# Changes to a minibinder against a Pseudomonas calcium-binding protein

The target was a calcium-binding protein from Pseudomonas, possibly a single domain of it.

Target sequence: KGNDTLLGTFNSDTYLFELGDGQDTIIELSGNDTLLFTQDINSTDLWLQRTGNNLELSVLGSDDKVTISNWYASASNHVETIKTADGKTLLDSQVQNLVNAMAAFAPPTAGNSNLTPEQRAQLEVVIAANWH

Starting minibinder: GPGVIVIDRSDGEVFVAPAHNTSRAYRVKLEDLSSADLDEWFVRDGRRAVDAIADRSPRMRRAFARLLAEYERRRAA

Modelled complex:
């Protein structure tokens, strides 16, 4: 396992991410693309934040992370659909709602995130409103 | 859509995976591609993939050029 850079084509691509994949970077080309989190990575397990121009999706309780390069530089750099093991789907248009909501909390520490019951309840509301 | 994704590992190895499934179980190191895999992936997407990636990353352009050269070598054999 290592940190990988994945460079797709301008066809429709599906990027699969599993627990233990490490810290991977996706460089998007055009197309209608999907990022799929498998192996019990559920919508409630993902922490979304902006870092520079990049979008980062961190798996809570792990050092695993997916970085989508230059997400904020152009909409053409988005994956359009993010799916999780619990069967939920997040569209690229809904990502910023989660990033904004999660920015109100302290970022999780690497490898461990102990959200308070209040924080978890607040996140559950935002997750339910955006993950379909 | 059909296609390939090029995977540039931090350990210096380059892999390819089908565009519909980049799971580690489906990743194939460049030098280990079977002739059938090369035929399927390059006939369908090879030139378009090289063109699409060429300006995005010199490292990935070189990786694709190596893959195309291996494909041509195997077809000639």
């Amino acid at each position: 396992k290592g940190n990988d850079t994945l460079l797709g084509t301008f066809n429709s691509d599906t990027y699969l991410f599993e627990l233990g994949d490490g810290q991977d970077t996706i460089i998007e080309l055009s197309g209608n693309d999907t990022l799929l989190f498998t192996q019990d990575i559920n919508s409630t397990d993902l922490w979304l934040q902006r870092t520079g121009n990049n979008l980062e999706l961190s798996v809570l309780g792990s050092d695993d992370k997916v970085t989508i390069s230059n997400w904020y530089a152009s909409a053409s750099n988005h994956v359009e659909t993010i799916k999780t093991a619990d069967g939920k789907t997040l569209l690229d248009s809904q990502v910023q709602n989660l990033v904004n909501a999660m920015a109100a909390f302290a970022p999780p520490t690497a490898g461990n995130s102990n959200l308070t019951p209040e924080q978890r309840a607040q996140l559950e509301v935002v997750i339910a409103a955006n993950w379909h | 859509g059909p296609g390939v994704i090029v995977i540039d590992r931090s350990d210096g190895e380059v892999f390819v995976a089908p565009a519909h499934n980049t799971s580690r179980a489906y990743r194939v190191k460049l030098e280990d591609l079977s002739s059938a895999d090369l035929d399927e992936w390059f006939v369908r997407d090879g030139r378009r993939a090289v063109d699409a990636i060429a300006d995005r990353s010199p490292r990935m352009r070189r990786a694709f050029a190596r893959l195309l050269a291996e494909y041509e070598r195997r077809r000639a054999a």

All structures and shifts in binding described here were computed, and none was measured.

## The binder's first strand and nearby loops

The first design, G3Q, was a poorer predicted binder than the starting sequence, which remained the incumbent. It added a polar side chain to the binder's N-terminal loop. Neither sequence could be placed reliably on the target, so no contact explained the difference.

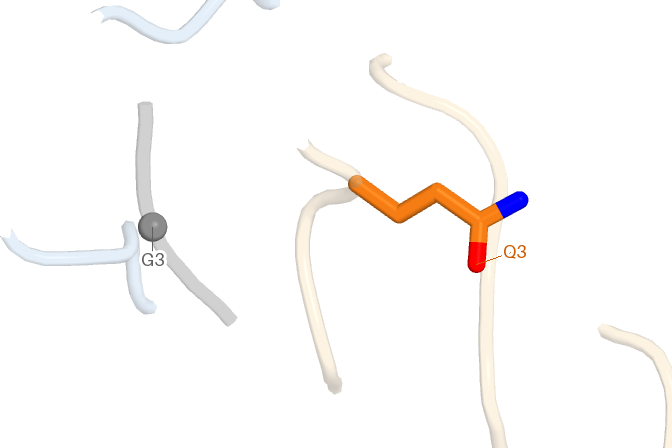
G3Q, with the old binder laid onto the new pose and no target residue near enough to draw; close-ups show old side chains in gray, new ones in orange and target residues in blue. Each close-up shows one of several predicted models, with close polar atoms joined by dashes; the discussion ignores those that don't recur across predictions.

I7V, in the first strand, was predicted to bind far better and became the incumbent. The complex now had a defined arrangement, with V7 forming a backbone hydrogen bond to target T5, as in paired β-strands. Valine kept isoleucine's strand-favoring branch with one carbon less, but a backbone bond did not reveal why that helped.

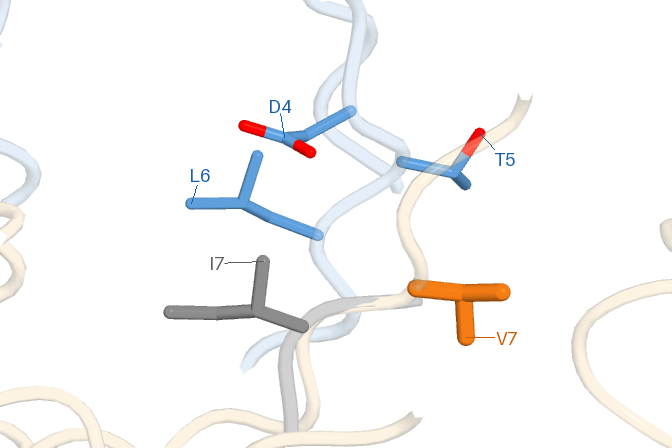
I7V with target D4, T5 and L6.

Combining V6S in the strand with R27H in a loop gave a design far inferior by the score. Binder V6 had rested against target D4 and L6, and R27 had formed a salt bridge with target D4. Serine offered less nonpolar surface and histidine is mostly uncharged, so either could have accounted for the loss of a reliable pose.

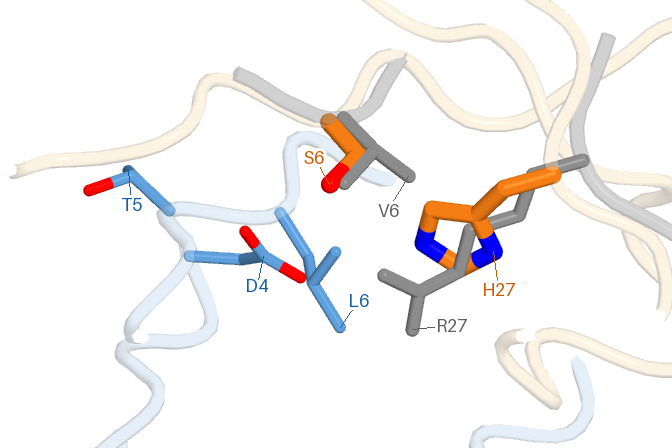
V6S and R27H with target D4, T5 and L6.

The strand change D8A was predicted to bind far worse. Binder D8 had lain close to the similarly charged target D4, and alanine should have relieved that repulsion. Nevertheless, the binder's placement became uncertain, which the contacts did not explain.

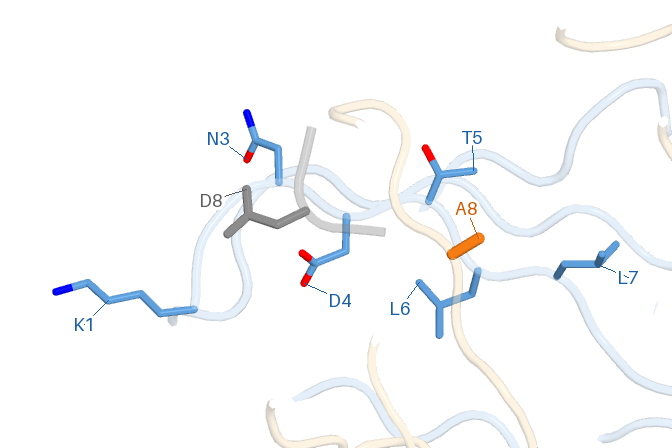
D8A, laid onto the earlier pose, with target K1 and N3 through L7.

D8S with its strand neighbor R9E also made a far poorer predicted binder, without a dependable pose. Binder R9 had lain against target N3 and hydrogen-bonded to it through the backbone. Although serine removed one negative charge, glutamate introduced another beside an acidic part of the target. That may have been unfavorable, but the changes were not separated.

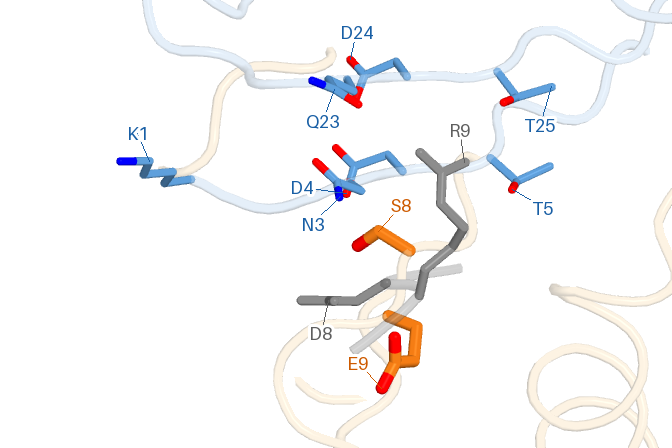
D8S and R9E with target N3, D4, T5, D24 and neighboring residues.

## Helix, loop and strand positions around target F10 and Y15

R48V, in the first helix, was far inferior to the incumbent by the score. Binder R48 had lain against target F10, and with valine no trustworthy complex emerged. Arginine's long, flexible side chain can cover an aromatic ring, a contact that a short, branched residue probably could not reproduce.

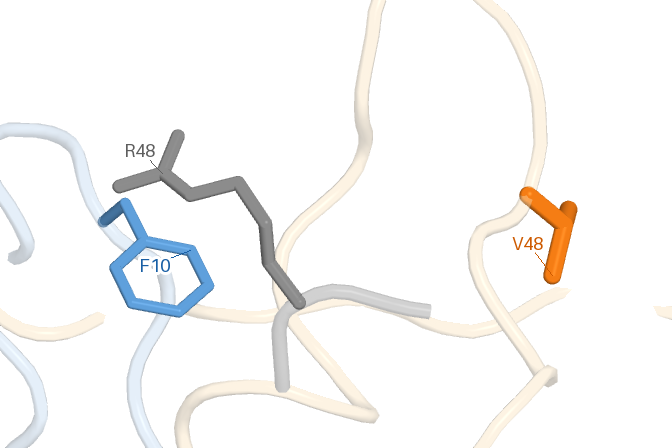
R48V, laid onto the earlier pose, with target F10.

A design carrying H20L and R27F in loops and D45L in the first helix was predicted to bind far worse. Binder H20 had grazed target T14 and L16, R27 had paired with target D4, and D45 had contacted target F10. The hydrophobic replacements left the pose unresolved. Phenylalanine could not preserve the salt bridge, although the other changes may have contributed too.

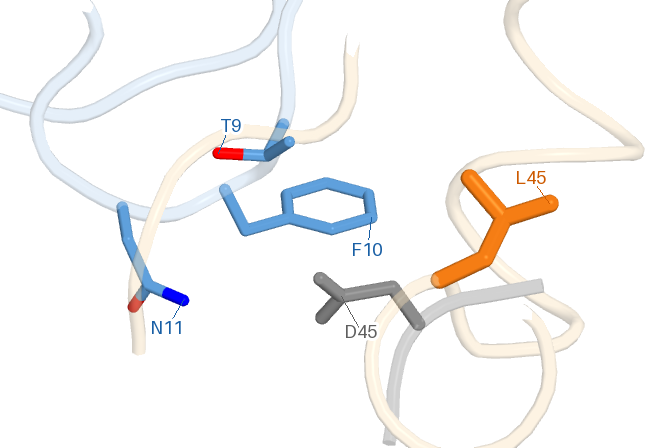
D45L, laid onto the earlier pose, with target T9, F10 and N11.

V4L, in the first strand, yielded a far poorer predicted binder. Valine had nestled against target L6, D13 and Y15, whereas leucine only brushed target T9. In this background, the longer side chain apparently did not take over valine's place on that largely nonpolar patch.

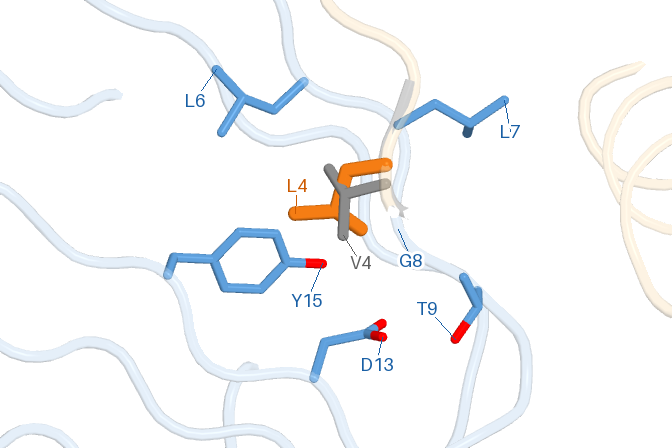
V4L with target L6 through T9, D13 and Y15.

The score was also far inferior for S23M, in a loop, together with A49G, in the first helix. Binder S23 had contacted target L16 and A49 had contacted target F10, but the variant could not be positioned with confidence. Methionine might have crowded its site, while glycine removed a methyl group and could have loosened the helix.

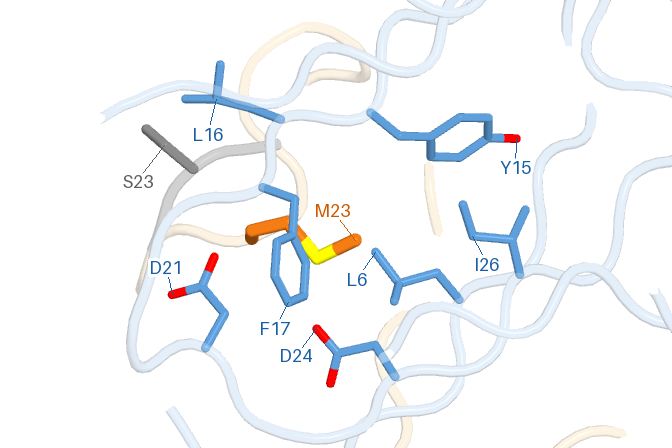
S23M with target L6, Y15, L16, F17, D21 and nearby residues.

## The binder loops at positions 19 and 56

A19K was predicted to bind far worse than the incumbent. Alanine in this loop had formed a backbone hydrogen bond with target T14, and with lysine the pose was no longer dependable. Lysine has the same backbone groups, so the old contact alone did not explain the result.

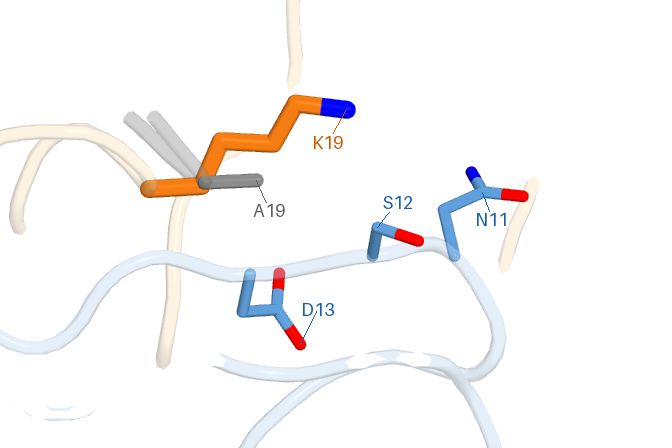
A19K with target N11, S12 and D13.

The combination of A19S, R24A and R59A was a far poorer predicted binder. S19 kept the bond to target T14 and added contact with target D13. In the second helix, A59 skimmed target T5 and L7, where arginine had only skimmed T5. The clearest loss was in the loop at position 24. Arginine had formed salt bridges with target D4 and D21, lain against target K1 and hydrogen-bonded to its backbone, whereas alanine made no lasting contact. This was a plausible cause, though it was not isolated.

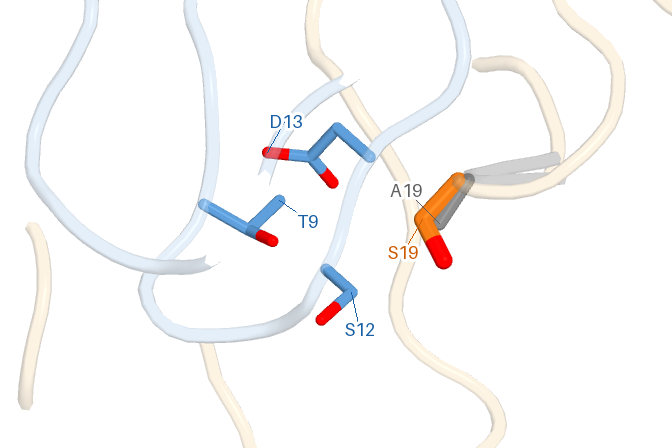
A19S with target T9, S12 and D13.

A19V paired with R44A, in the first helix, proved far inferior by the score. Binder A19 had supplied the backbone bond to target T14, while R44 had only marginally contacted target N11. The variant had no reliable placement, and the effect of branching in the loop could not be distinguished from that of losing the arginine.

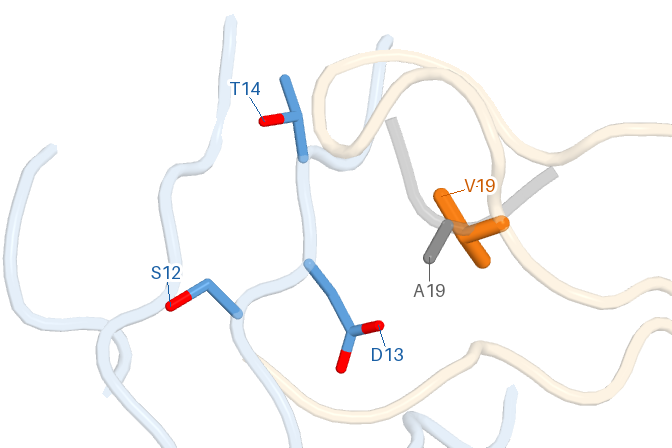
A19V, laid onto the earlier pose, with target S12, D13 and T14.

With R56F, in the loop between the helices, the design was predicted to bind far worse. Arginine had made light contact with target I27, E28, L29, N70 and N77, and phenylalanine left the pose uncertain. This partly polar, acidic surface may have suited a flexible cation more than a rigid ring.

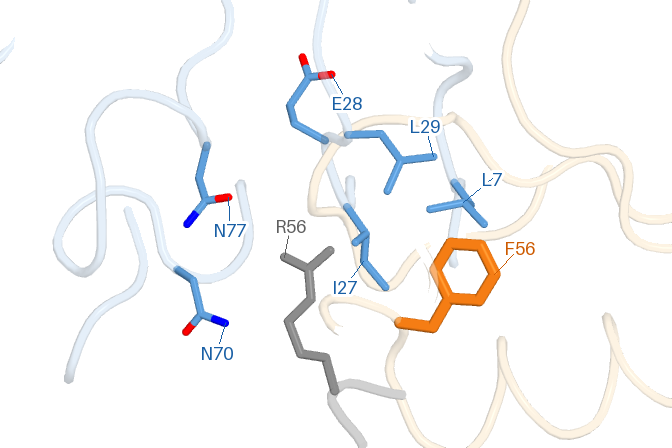
R56F, laid onto the earlier pose, with target L7, I27, E28, L29, N70 and N77.

## The strand pairing and its flanking contacts

D8A combined with the loop change Y26S gave a better predicted binder, which replaced the I7V design as incumbent. Where D8 had sat near the like charge of target D4, A8 formed a backbone hydrogen bond with target T5. Binder V7 gained contact with target L6, R9 with target G2, and S10 with target N3. Because the T5 bond had belonged to position 7, the strand appeared to have slid by one residue. Neither Y26 nor S26 contacted the target steadily, yet D8A alone had been far inferior by the score. Y26S therefore mattered in this combination, presumably indirectly.

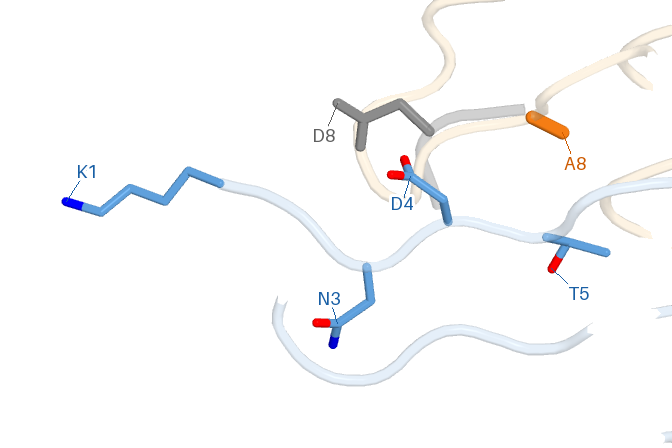
D8A with target K1, N3, D4 and T5.

V4L and V7I in the strand, with D51E in the first helix, were together superior by the score and were carried forward. Position 4 now only grazed target T9 as either valine or leucine, so the packing lost in the earlier V4L design was no longer at stake. Like V7, the restored I7 lay against target D4 and L6, with more nonpolar surface to offer. Position 51 made no persistent contact before or after. Elsewhere, binder R24 lost a hydrogen bond to the backbone of target D21 but gained packing, a backbone hydrogen bond and a salt bridge with target E18. No single change could be credited.

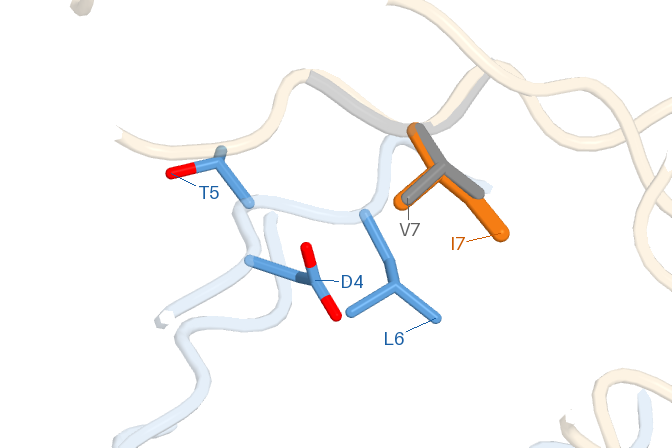
V7I with target D4, T5 and L6.

R48I was predicted to bind far worse than this incumbent. Helix residue R48 had still rested on target F10, and isoleucine, like valine before it, left no credible pose. Both results suggested that hydrophobicity was not enough here, and that arginine's reach, charge or greater compatibility with a helix mattered.

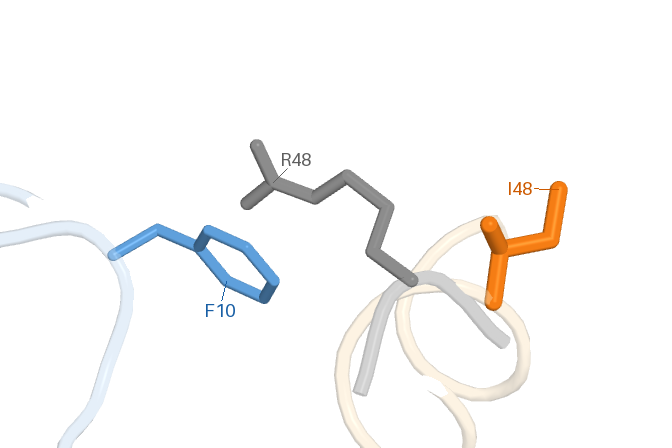
R48I, laid onto the earlier pose, with target F10.

A19M was about equal by the score, and the incumbent was retained. Methionine preserved the loop's backbone bond to target T14 and added contact with target N11, while binder R9 lost contact with target D4. The gain and loss may have offset each other. A long, uncharged side chain was thus tolerated here, at least in this background.

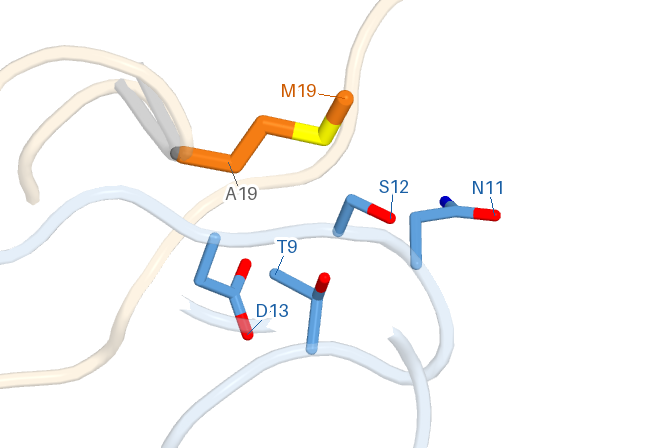
A19M with target T9, N11, S12 and D13.

L4V in the strand with I53M in the first helix made a poorer predicted binder. Position 4 brushed target T9 either way. Binder I53 had covered both target L7 and I27, but methionine kept only L7. Binder A52 gained contact with target F10 and M60 with target L6, while R24 lost its interactions with target E18. The losses at I27 and E18 may have outweighed the gains, though neither change was tested alone in this background.

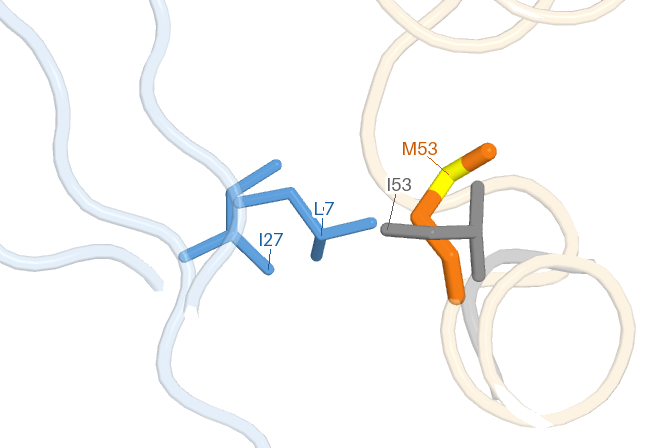
I53M with target L7 and I27.

## The interface as a whole

The best design carried V4L, D8A, Y26S and D51E, with position 7 returned to isoleucine. It had a confidently modelled interface and was predicted to bind far better than the start.

Final sequence: GPGLIVIARSDGEVFVAPAHNTSRASRVKLEDLSSADLDEWFVRDGRRAVEAIADRSPRMRRAFARLLAEYERRRAA

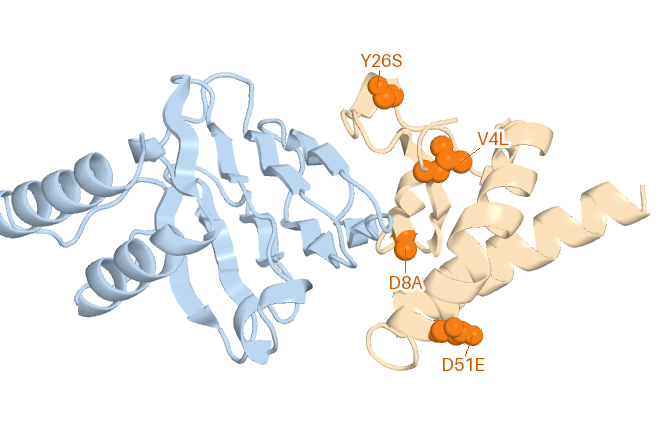
The final complex, with the target in pale blue, the binder in pale orange and side chains that differ from the start as orange spheres.

The predictions favored a binder strand paired with the target's N-terminal segment, through backbone bonds from binder V6, A8 and S10 to target L7, T5 and N3. Branched nonpolar side chains lined it, with binder I5 against target L6, D13 and Y15, and binder I7 against target D4 and L6. In the adjoining loop, binder A19 bonded to the backbone of target T14, and binder T22 contacted target L6 and Y15 and bonded to the backbone of L16.

Around this strand, the models favored hydrophobic cover for target L7 from binder I53, M60 and F64, with I53 also reaching target I27. Arginines suited the surrounding sites: binder R24 paired with target E18 and D21, R27 paired with target D4, R48 lay on target F10, and R59 hydrogen-bonded to target N3 and T5.

The predictions argued against valine or isoleucine at binder position 48, phenylalanine at 56 and lysine at 19. Designs that removed R24 or R27 also fared poorly, though always alongside other changes. Preferences at positions 4, 7 and 8 appeared to depend on the rest of the sequence, so the predictions favored choosing those residues together with the strand's alignment on the target.